# A helical minibinder against a pentapeptide repeat protein

The starting design is a 65-residue minibinder that lays its second and third helices across loops of a pentapeptide repeat-containing protein from Oscillatoriales.

Target: MSRVSPNQDSRNNRVKPKKNSGSKKTMMDARELILRYADGERELSKGADLECANLAGVNLSGADLSGAWLFAANLAGANLSRVNLRGANLGLADLRGADLSYANLEGADLETANLEGASLCGCLLPSRRK

Starting design: PSELERAKKVTREIVEEFKKRGVKNFSLEFMAEVYMEFKKEYPGIKREELQDVMVELYRELKKLQ

Here is the predicted structure of the unmutated complex.
């Protein structure tokens, strides 16, 4: 943001950060995912609500994230080798430089994902619409 | 107007502002920030509907490049 950015939008005062504290009974965020992976869990697709998650550079190799909601997640530089992302939603995801070698991407939504510099060796790619 | 219509109006305003200022680049980090703000401001919008709004915003901003 430049130093000369417009004045704060005064009509935008209704956009206030408010605490939305509530119990999450079935959802798994990025912090919980990382802890469970470190604890040895690999079946991590159930309840994986990782939208907008910051997962840059994390190691999730071999994880099952099939059907995971990764919309707008940051996965830049992540180790996703041998990950199961079958049917995952990766719209707007940042996968720059990610290692997706031998990953299963069948049915994944990658249309708006950024794969610049990603490794795709041996992966199963989603079908392209023709 | 519904929360969905208000979110759509904001996306049109973002695109118009980029056009007025001649901004031709945006990041996926910017898109994620917009998405998080929409979720906070419009919690009643279904996830799939908000995803469509964001993909449309992405496509409109890409046209400016």
């Amino acid at each position: 943001m430049s130093r000369v950015s417009p004045n704060q939008d005064s009509r935008n005062n209704r956009v206030k950060p408010k605490k939305n504290s509530g119990s999450k009974k079935t959802m798994m965020d990025a912090r919980e995912l990382i802890l469970r992976y470190a604890d040895g869990e690999r079946e991590l697709s159930k309840g994986a609500d990782l939208e907008c998650a910051n997962l840059a550079g994390v190691n999730l190799s071999g994880a099952d994230l099939s059907g995971a909601w990764l919309f707008a997640a940051n996965l830049a530089g992540a180790n996703l080798s041998r990950v199961n992302l079958r049917g995952a939603n990766l719209g707007l995801a940042d996968l720059r430089g990610a290692d997706l070698s031998y990953a299963n991407l069948e049915g994944a939504d990658l249309e708006t994902a950024n794969l610049e510099g990603a490794s795709l060796c041996g992966c199963l790619l989603p079908s392209r619409r023709k | 107007p519904s929360e969905l219509e208000r979110a759509k109006k904001v996306t049109r305003e973002i695109v118009e502002e980029f056009k007025k200022r001649g901004v031709k680049n945006f990041s996926l980090e910017f898109m994620a920030e917009v998405y998080m703000e929409f979720k906070k401001e419009y919690p009643g919008i279904k996830r799939e509907e908000l995803q469509d709004v964001m993909v449309e915003l992405y496509r409109e901003l890409k046209k400016l490049q």

Helix 2 meets the target's Glu51, Cys52, Leu92 and Asp94. Helix 3 covers target Trp69 and Phe71, with salt bridges to Asp49 and Glu51 at one end and Glu111 at the other. All structures and binding effects here are computed predictions, not measurements. Each design is made from, and compared with, the best so far, called the reference.

## L28I and R47Y

Binder Leu28 rests against target Leu92 and Asp94, while Arg47 pairs with target Asp49 and Glu51 and touches Trp69. Bearing L28I and R47Y, the binder is predicted to bind far less strongly. It has no reliable placement. Lost salt bridges are a plausible cause, though neither mutation is isolated.

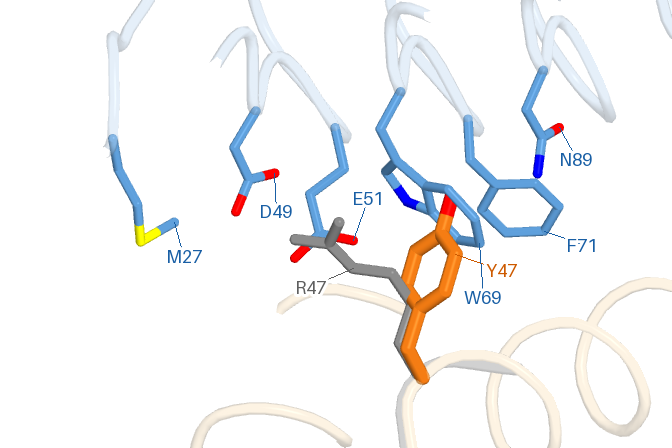
R47Y overlaid on the reference pose near target Asp49, Glu51 and Trp69, with the old side chain gray, the new orange and target residues blue. Dashes in these pictures mark polar contacts in a single prediction; a bond that most other predictions lack is treated as absent in the text.

## Y58G

Binder Tyr58 lies against target Leu92 and Thr112. The Y58G variant is a worse predicted binder than the reference. Its position is uncertain; glycine removes the ring and may also loosen helix 3.

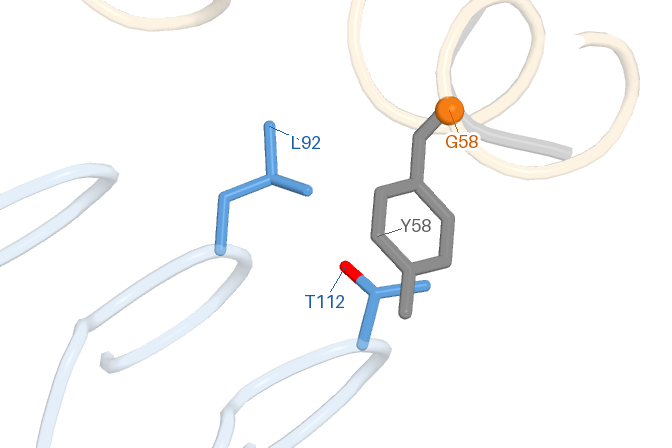
Y58G beside target Leu92 and Thr112.

## L28W, A32G, K39M and R47L

Binder Leu28 contacts target Leu92 and Asp94, Ala32 grazes Cys52 and Ala72, and Lys39 and Arg47 supply the salt bridges to the Asp49/Glu51 pair. These mutations seem to diminish predicted affinity greatly. No dependable pose emerges, possibly because the acidic pair loses both positive partners.

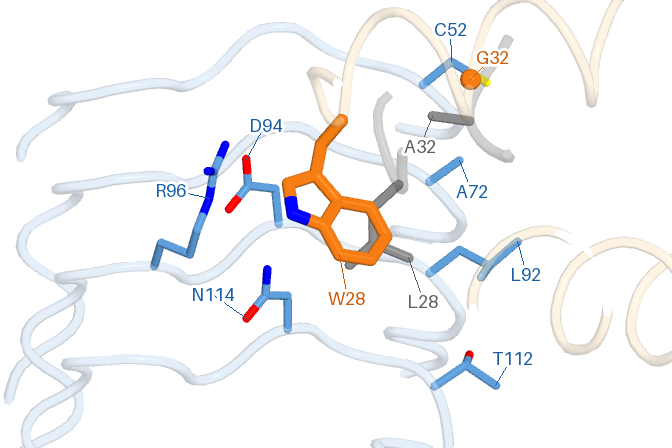
L28W and A32G near target Cys52, Ala72, Leu92 and Asp94.

## V23I and Q51N

Binder Val23 occupies a loop without lasting target contact; Gln51 touches target Phe71 and hydrogen-bonds to Asn89. With V23I and Q51N, the binder is expected to bind less strongly. Asn51 keeps the ring contact but loses the hydrogen bond, perhaps through its shorter reach.

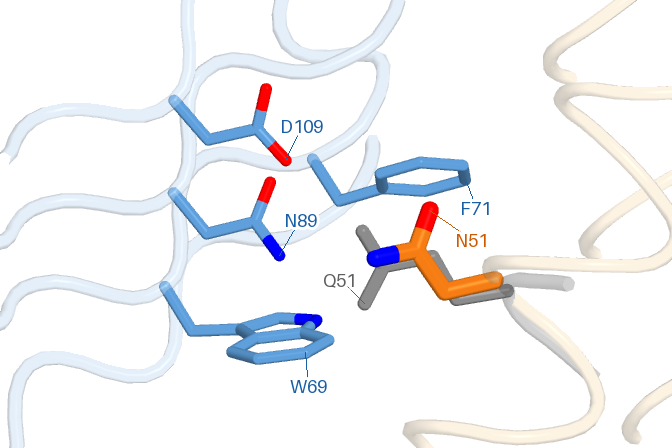
Q51N near target Phe71 and Asn89.

## M36I and R59Y

Binder Met36 touches target Cys52, and Arg59 forms a salt bridge with target Glu111. This variant is a better predicted binder and becomes the reference. Ile36 still meets Cys52, while Tyr59 hydrogen-bonds to Glu111 and lies against it and Thr112. That broader contact may outweigh the lost charge pair, although either mutation could contribute.

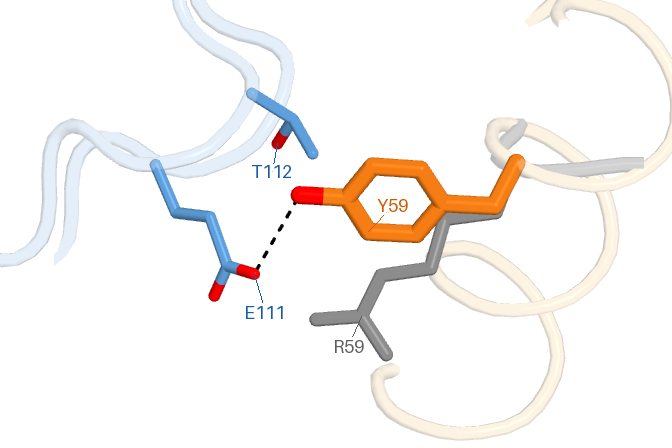
R59Y near target Glu111 and Thr112, with the earlier binder overlaid on the new pose.

## L28M and I36R

Binder Leu28 now contacts target Leu92, Asp94 and Asn114, and Ile36 contacts Cys52. L28M with I36R seems to enhance predicted affinity, and both are carried forward. The new side chains have the same partners as the old, so contacts do not explain the gain.

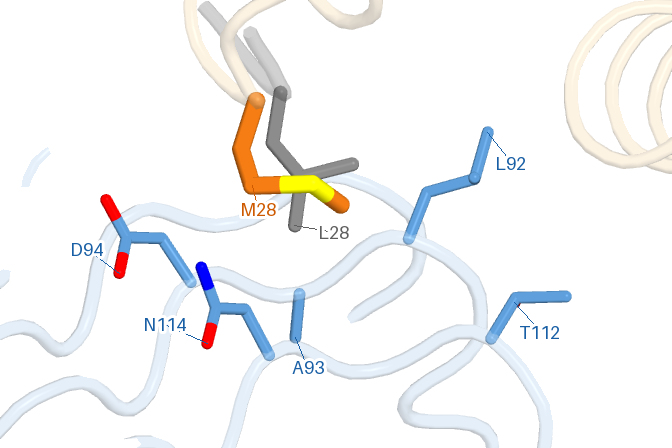
L28M near target Leu92, Asp94 and Asn114.

## M28V

Binder Met28 spans target Leu92, Asp94 and Asn114. Bearing M28V, the binder is predicted to bind less strongly. Val28 retains only Asp94, suggesting that this site needs a longer side chain.

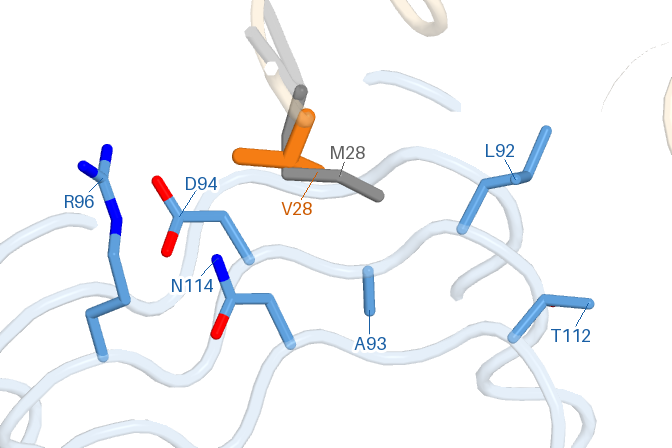
M28V near target Leu92, Asp94 and Asn114.

## Y35V

Binder Tyr35 hydrogen-bonds to target Glu51 and lies against Glu51, Cys52 and Phe71. The Y35V variant is a better predicted binder and becomes the reference. Val35 still touches Glu51 and Cys52, but the hydrogen bond and Phe71 contact disappear, as does binder Arg47's salt bridge to Glu51. These losses do not explain the gain; a smaller residue may let the helices settle more comfortably.

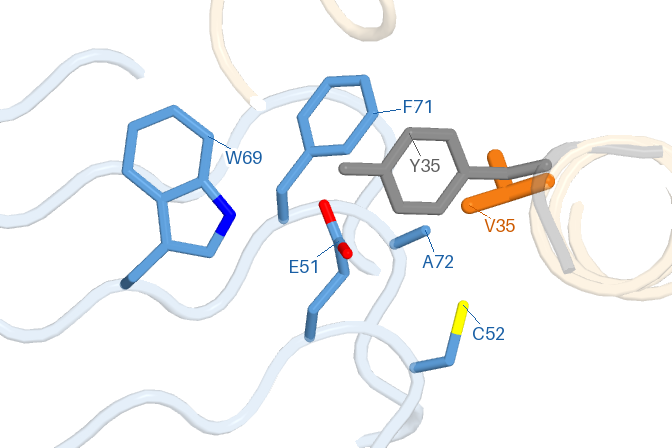
Y35V near target Glu51, Cys52 and Phe71.

## E29D and R36Y

Binder Glu29 pairs with target Arg96 while sitting near the like-charged Asp94; Arg36 touches target Cys52. E29D with R36Y seems to diminish predicted affinity. Asp29 loses the salt bridge yet stays near Asp94, and Tyr36 only brushes Cys52. Either loss could outweigh binder Val35's new contact with target Ala72.

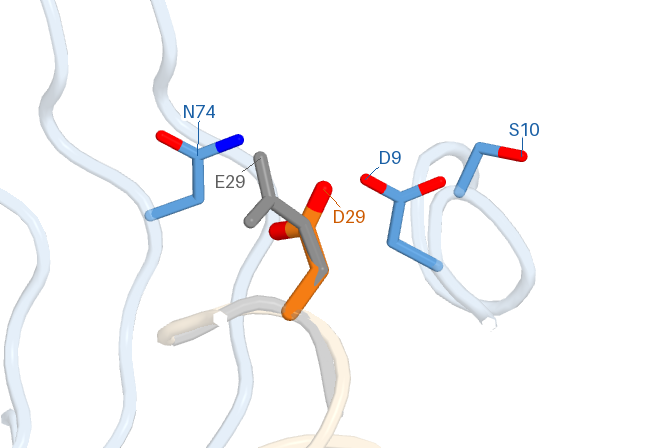
E29D with target Asp9, Ser10 and Asn74, the earlier binder overlaid on the new pose.

## M31L

Binder Met31 rests on target Leu92. With M31L, predicted binding strength is about unchanged. Leu31 keeps the contact, so a similarly sized hydrophobic residue apparently suffices. The reference retains methionine.

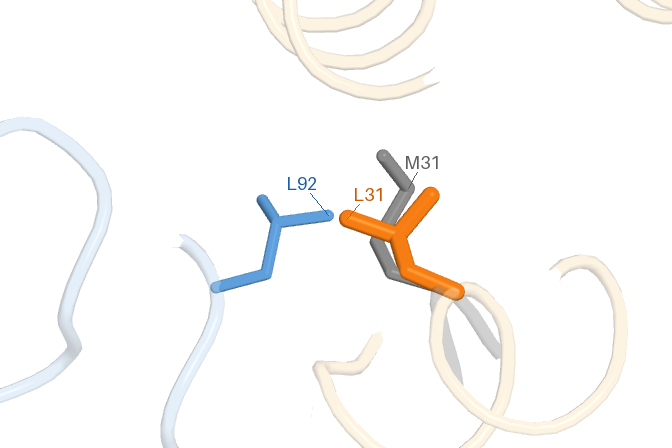
M31L beside target Leu92.

## F30Y

Binder Phe30, in helix 2, has no consistent target partner. The F30Y variant is predicted to be about as good a binder as the reference and is not kept. Tyr30 also stays out of the interface, which likely explains this, although binder Val35 gains contact with target Ala72.

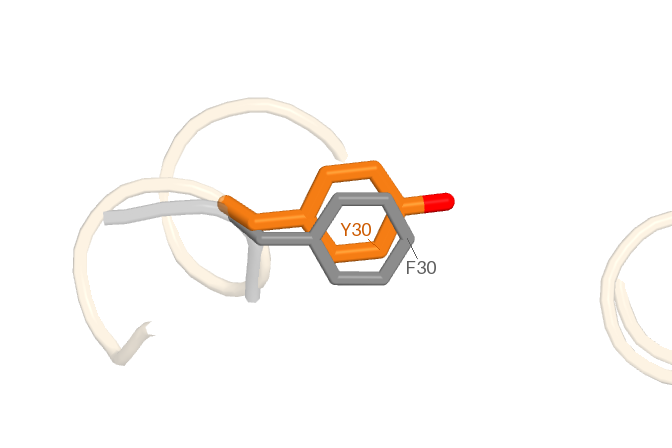
F30Y, with no target residue near enough to draw.

## Y58F

Binder Tyr58 covers target Leu92 and Thr112. Y58F seems to leave predicted affinity intact. Phe58 keeps both contacts; taken with Y58G, this suggests that the ring matters more than the hydroxyl. Tyrosine stays in the reference.

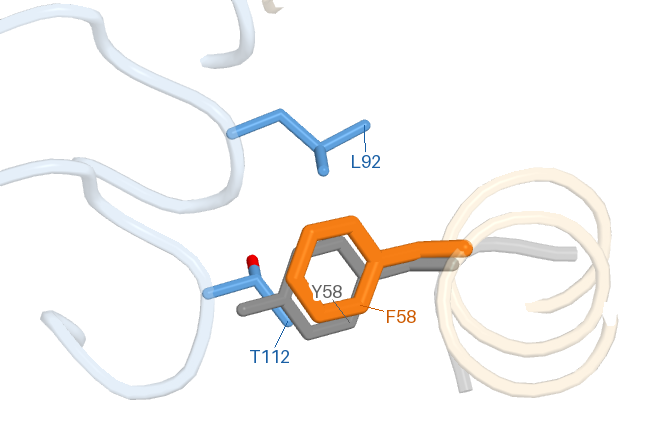
Y58F beside target Leu92 and Thr112.

## M28K, Q51N, M54L and Y59K

Binder Met28 contacts target Leu92, Asp94 and Asn114. Gln51 touches target Trp69 and Phe71 and hydrogen-bonds to Asn89 and Asp109; Met54 meets Phe71 and Leu92; Tyr59 engages Glu111 and Thr112. Bearing all four mutations, the binder is expected to bind far less strongly. It cannot be placed reliably, perhaps because several packing sites are disturbed at once.

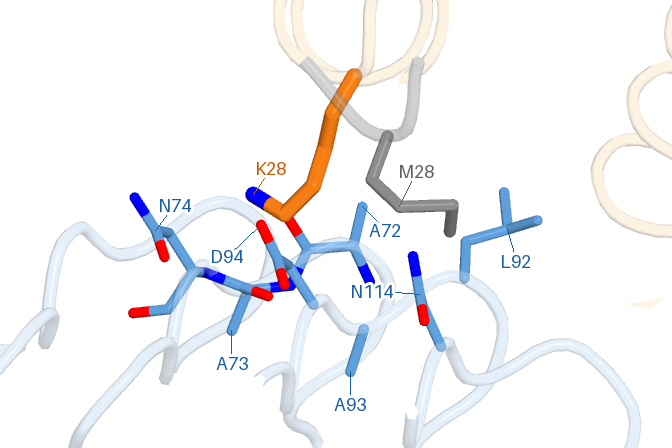
M28K near target Leu92, Asp94 and Asn114.

## E33N, F38L, Q51K and E56D

Binder Glu33, Phe38 and Glu56 lack stable target contacts, whereas Gln51 engages target Trp69, Phe71, Asn89 and Asp109. This variant is a better predicted binder and becomes the reference. Lys51 lies against both rings without glutamine's hydrogen bonds, and the other new residues remain off the interface. Elsewhere, binder Arg36 gains a hydrogen bond to the target's Cys52 backbone, and binder Glu48 reaches Trp69. A subtle reseating may be responsible, but no single mutation can be credited.

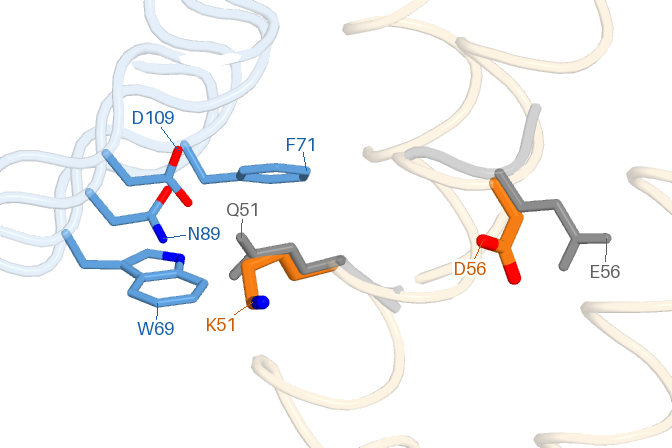
Q51K and E56D with target Trp69, Phe71, Asn89 and Asp109.

## R47Y and V55A

Binder Arg47 pairs with target Asp49 and touches Trp69; Val55 only skims target Phe71 and Thr112. R47Y with V55A seems to diminish predicted affinity sharply. No clear binding mode remains. Given valine's marginal contact, losing arginine is the likelier cause.

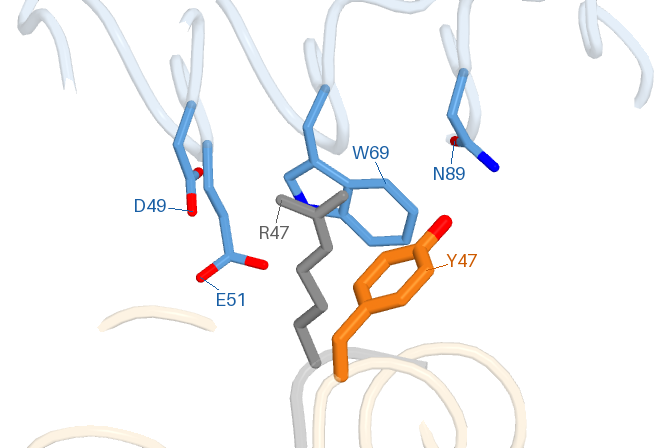
R47Y overlaid on the reference pose near target Asp49 and Trp69.

## M31Q and Y58G

Binder Met31 and Tyr58 both touch target Leu92, and Tyr58 also meets Thr112. With M31Q and Y58G, the binder is predicted to bind far less strongly. Its pose is unresolved. A polar amide and a missing ring probably leave Leu92 poorly covered.

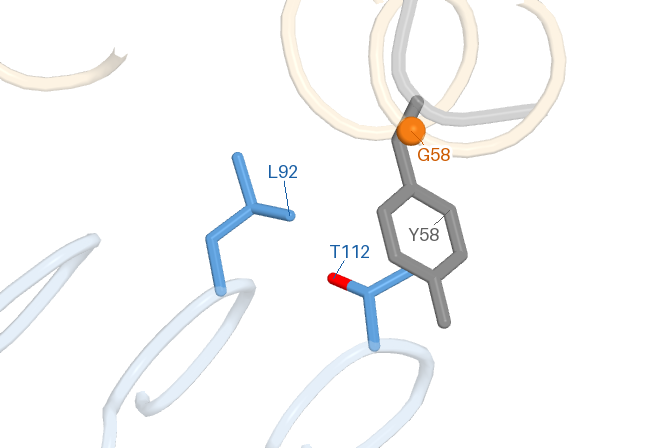
Y58G near target Leu92 and Thr112.

## K51L

Binder Lys51 lies against target Trp69 and Phe71. The K51L variant is a far worse predicted binder than the reference. Leu51 touches both rings and binder Val35 gains Phe71, so contacts do not explain the drop. Lysine's charge may suit the aromatic faces and nearby target Asp109 in a way leucine cannot.

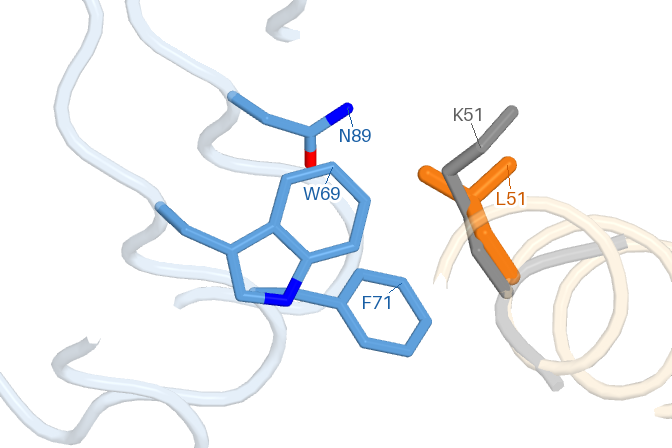
K51L near target Trp69, Phe71 and Asn89.

## R36L and R47F

Binder Arg36 hydrogen-bonds to the target's Cys52 backbone, while Arg47 engages Asp49 and Trp69. R36L with R47F seems to diminish predicted affinity greatly. No trustworthy pose results, plausibly because neither hydrophobic replacement can reproduce those polar bonds.

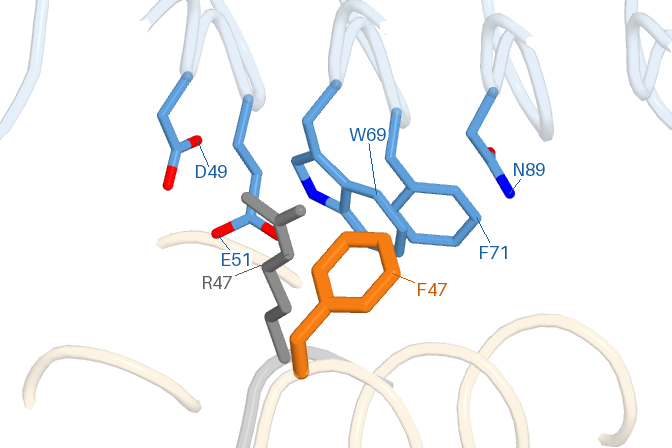
R47F overlaid on the reference pose near target Asp49, Glu51 and Trp69.

## M31Y, A32W, R36V and R47I

Binder Met31 touches target Leu92, Ala32 grazes Cys52 and Ala72, Arg36 bonds to Cys52, and Arg47 meets Asp49 and Trp69. Bearing these mutations, the binder is expected to bind far less strongly. Its placement is doubtful; crowding by the larger rings may compound the loss of both arginines.

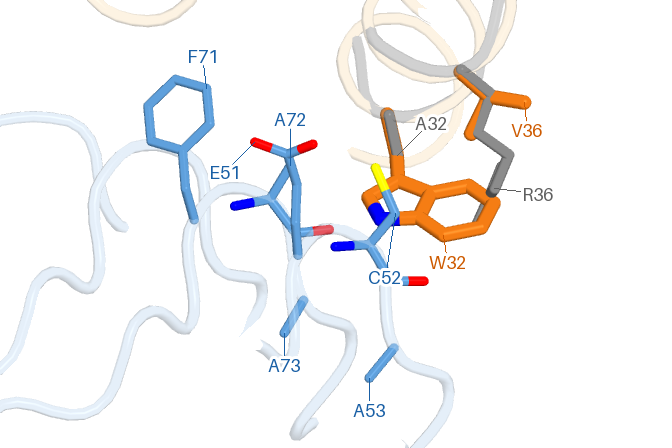
A32W and R36V overlaid on the reference pose near target Glu51, Cys52 and Ala72.

## What the target favors

The best design carries L28M, E33N, Y35V, M36R, F38L, Q51K, E56D and R59Y. It is predicted to bind far better than the start, with a confidently modelled interface.

Final design: PSELERAKKVTREIVEEFKKRGVKNFSMEFMANVVRELKKEYPGIKREELKDVMVDLYYELKKLQ

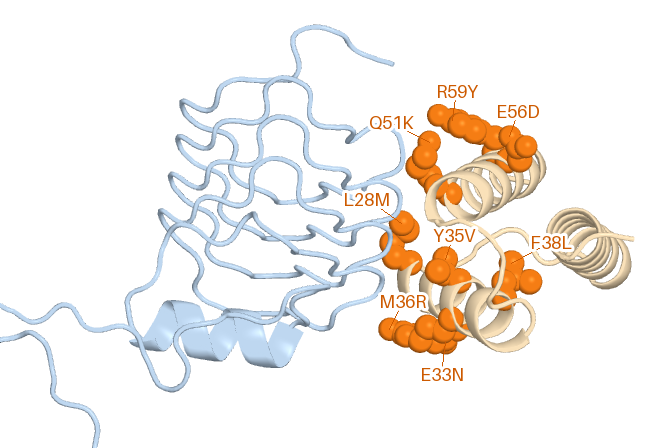
The final complex, with the target pale blue, the binder pale orange and side chains that differ from the start as orange spheres.

The predictions favor hydrophobic cover over target Leu92: a long side chain such as methionine at binder position 28, methionine or leucine at 31, and an aromatic ring at 58. Binder Met54 links this patch to target Phe71. Valine is preferred to tyrosine at 35, and Tyr59, introduced alongside another mutation, fits against target Glu111 and Thr112.

Around the target's acidic pair and aromatic rings, the predictions favor long, positively charged side chains. Binder Arg47 pairs with Asp49, Lys39 with Glu51, Arg36 bonds to the Cys52 backbone, and Lys51 lies against Trp69 and Phe71.

They disfavor valine at binder position 28, glycine at 58 and leucine at 51. Every design replacing Arg47 is also predicted to be far worse, so it is best retained, although each of those designs carries other mutations.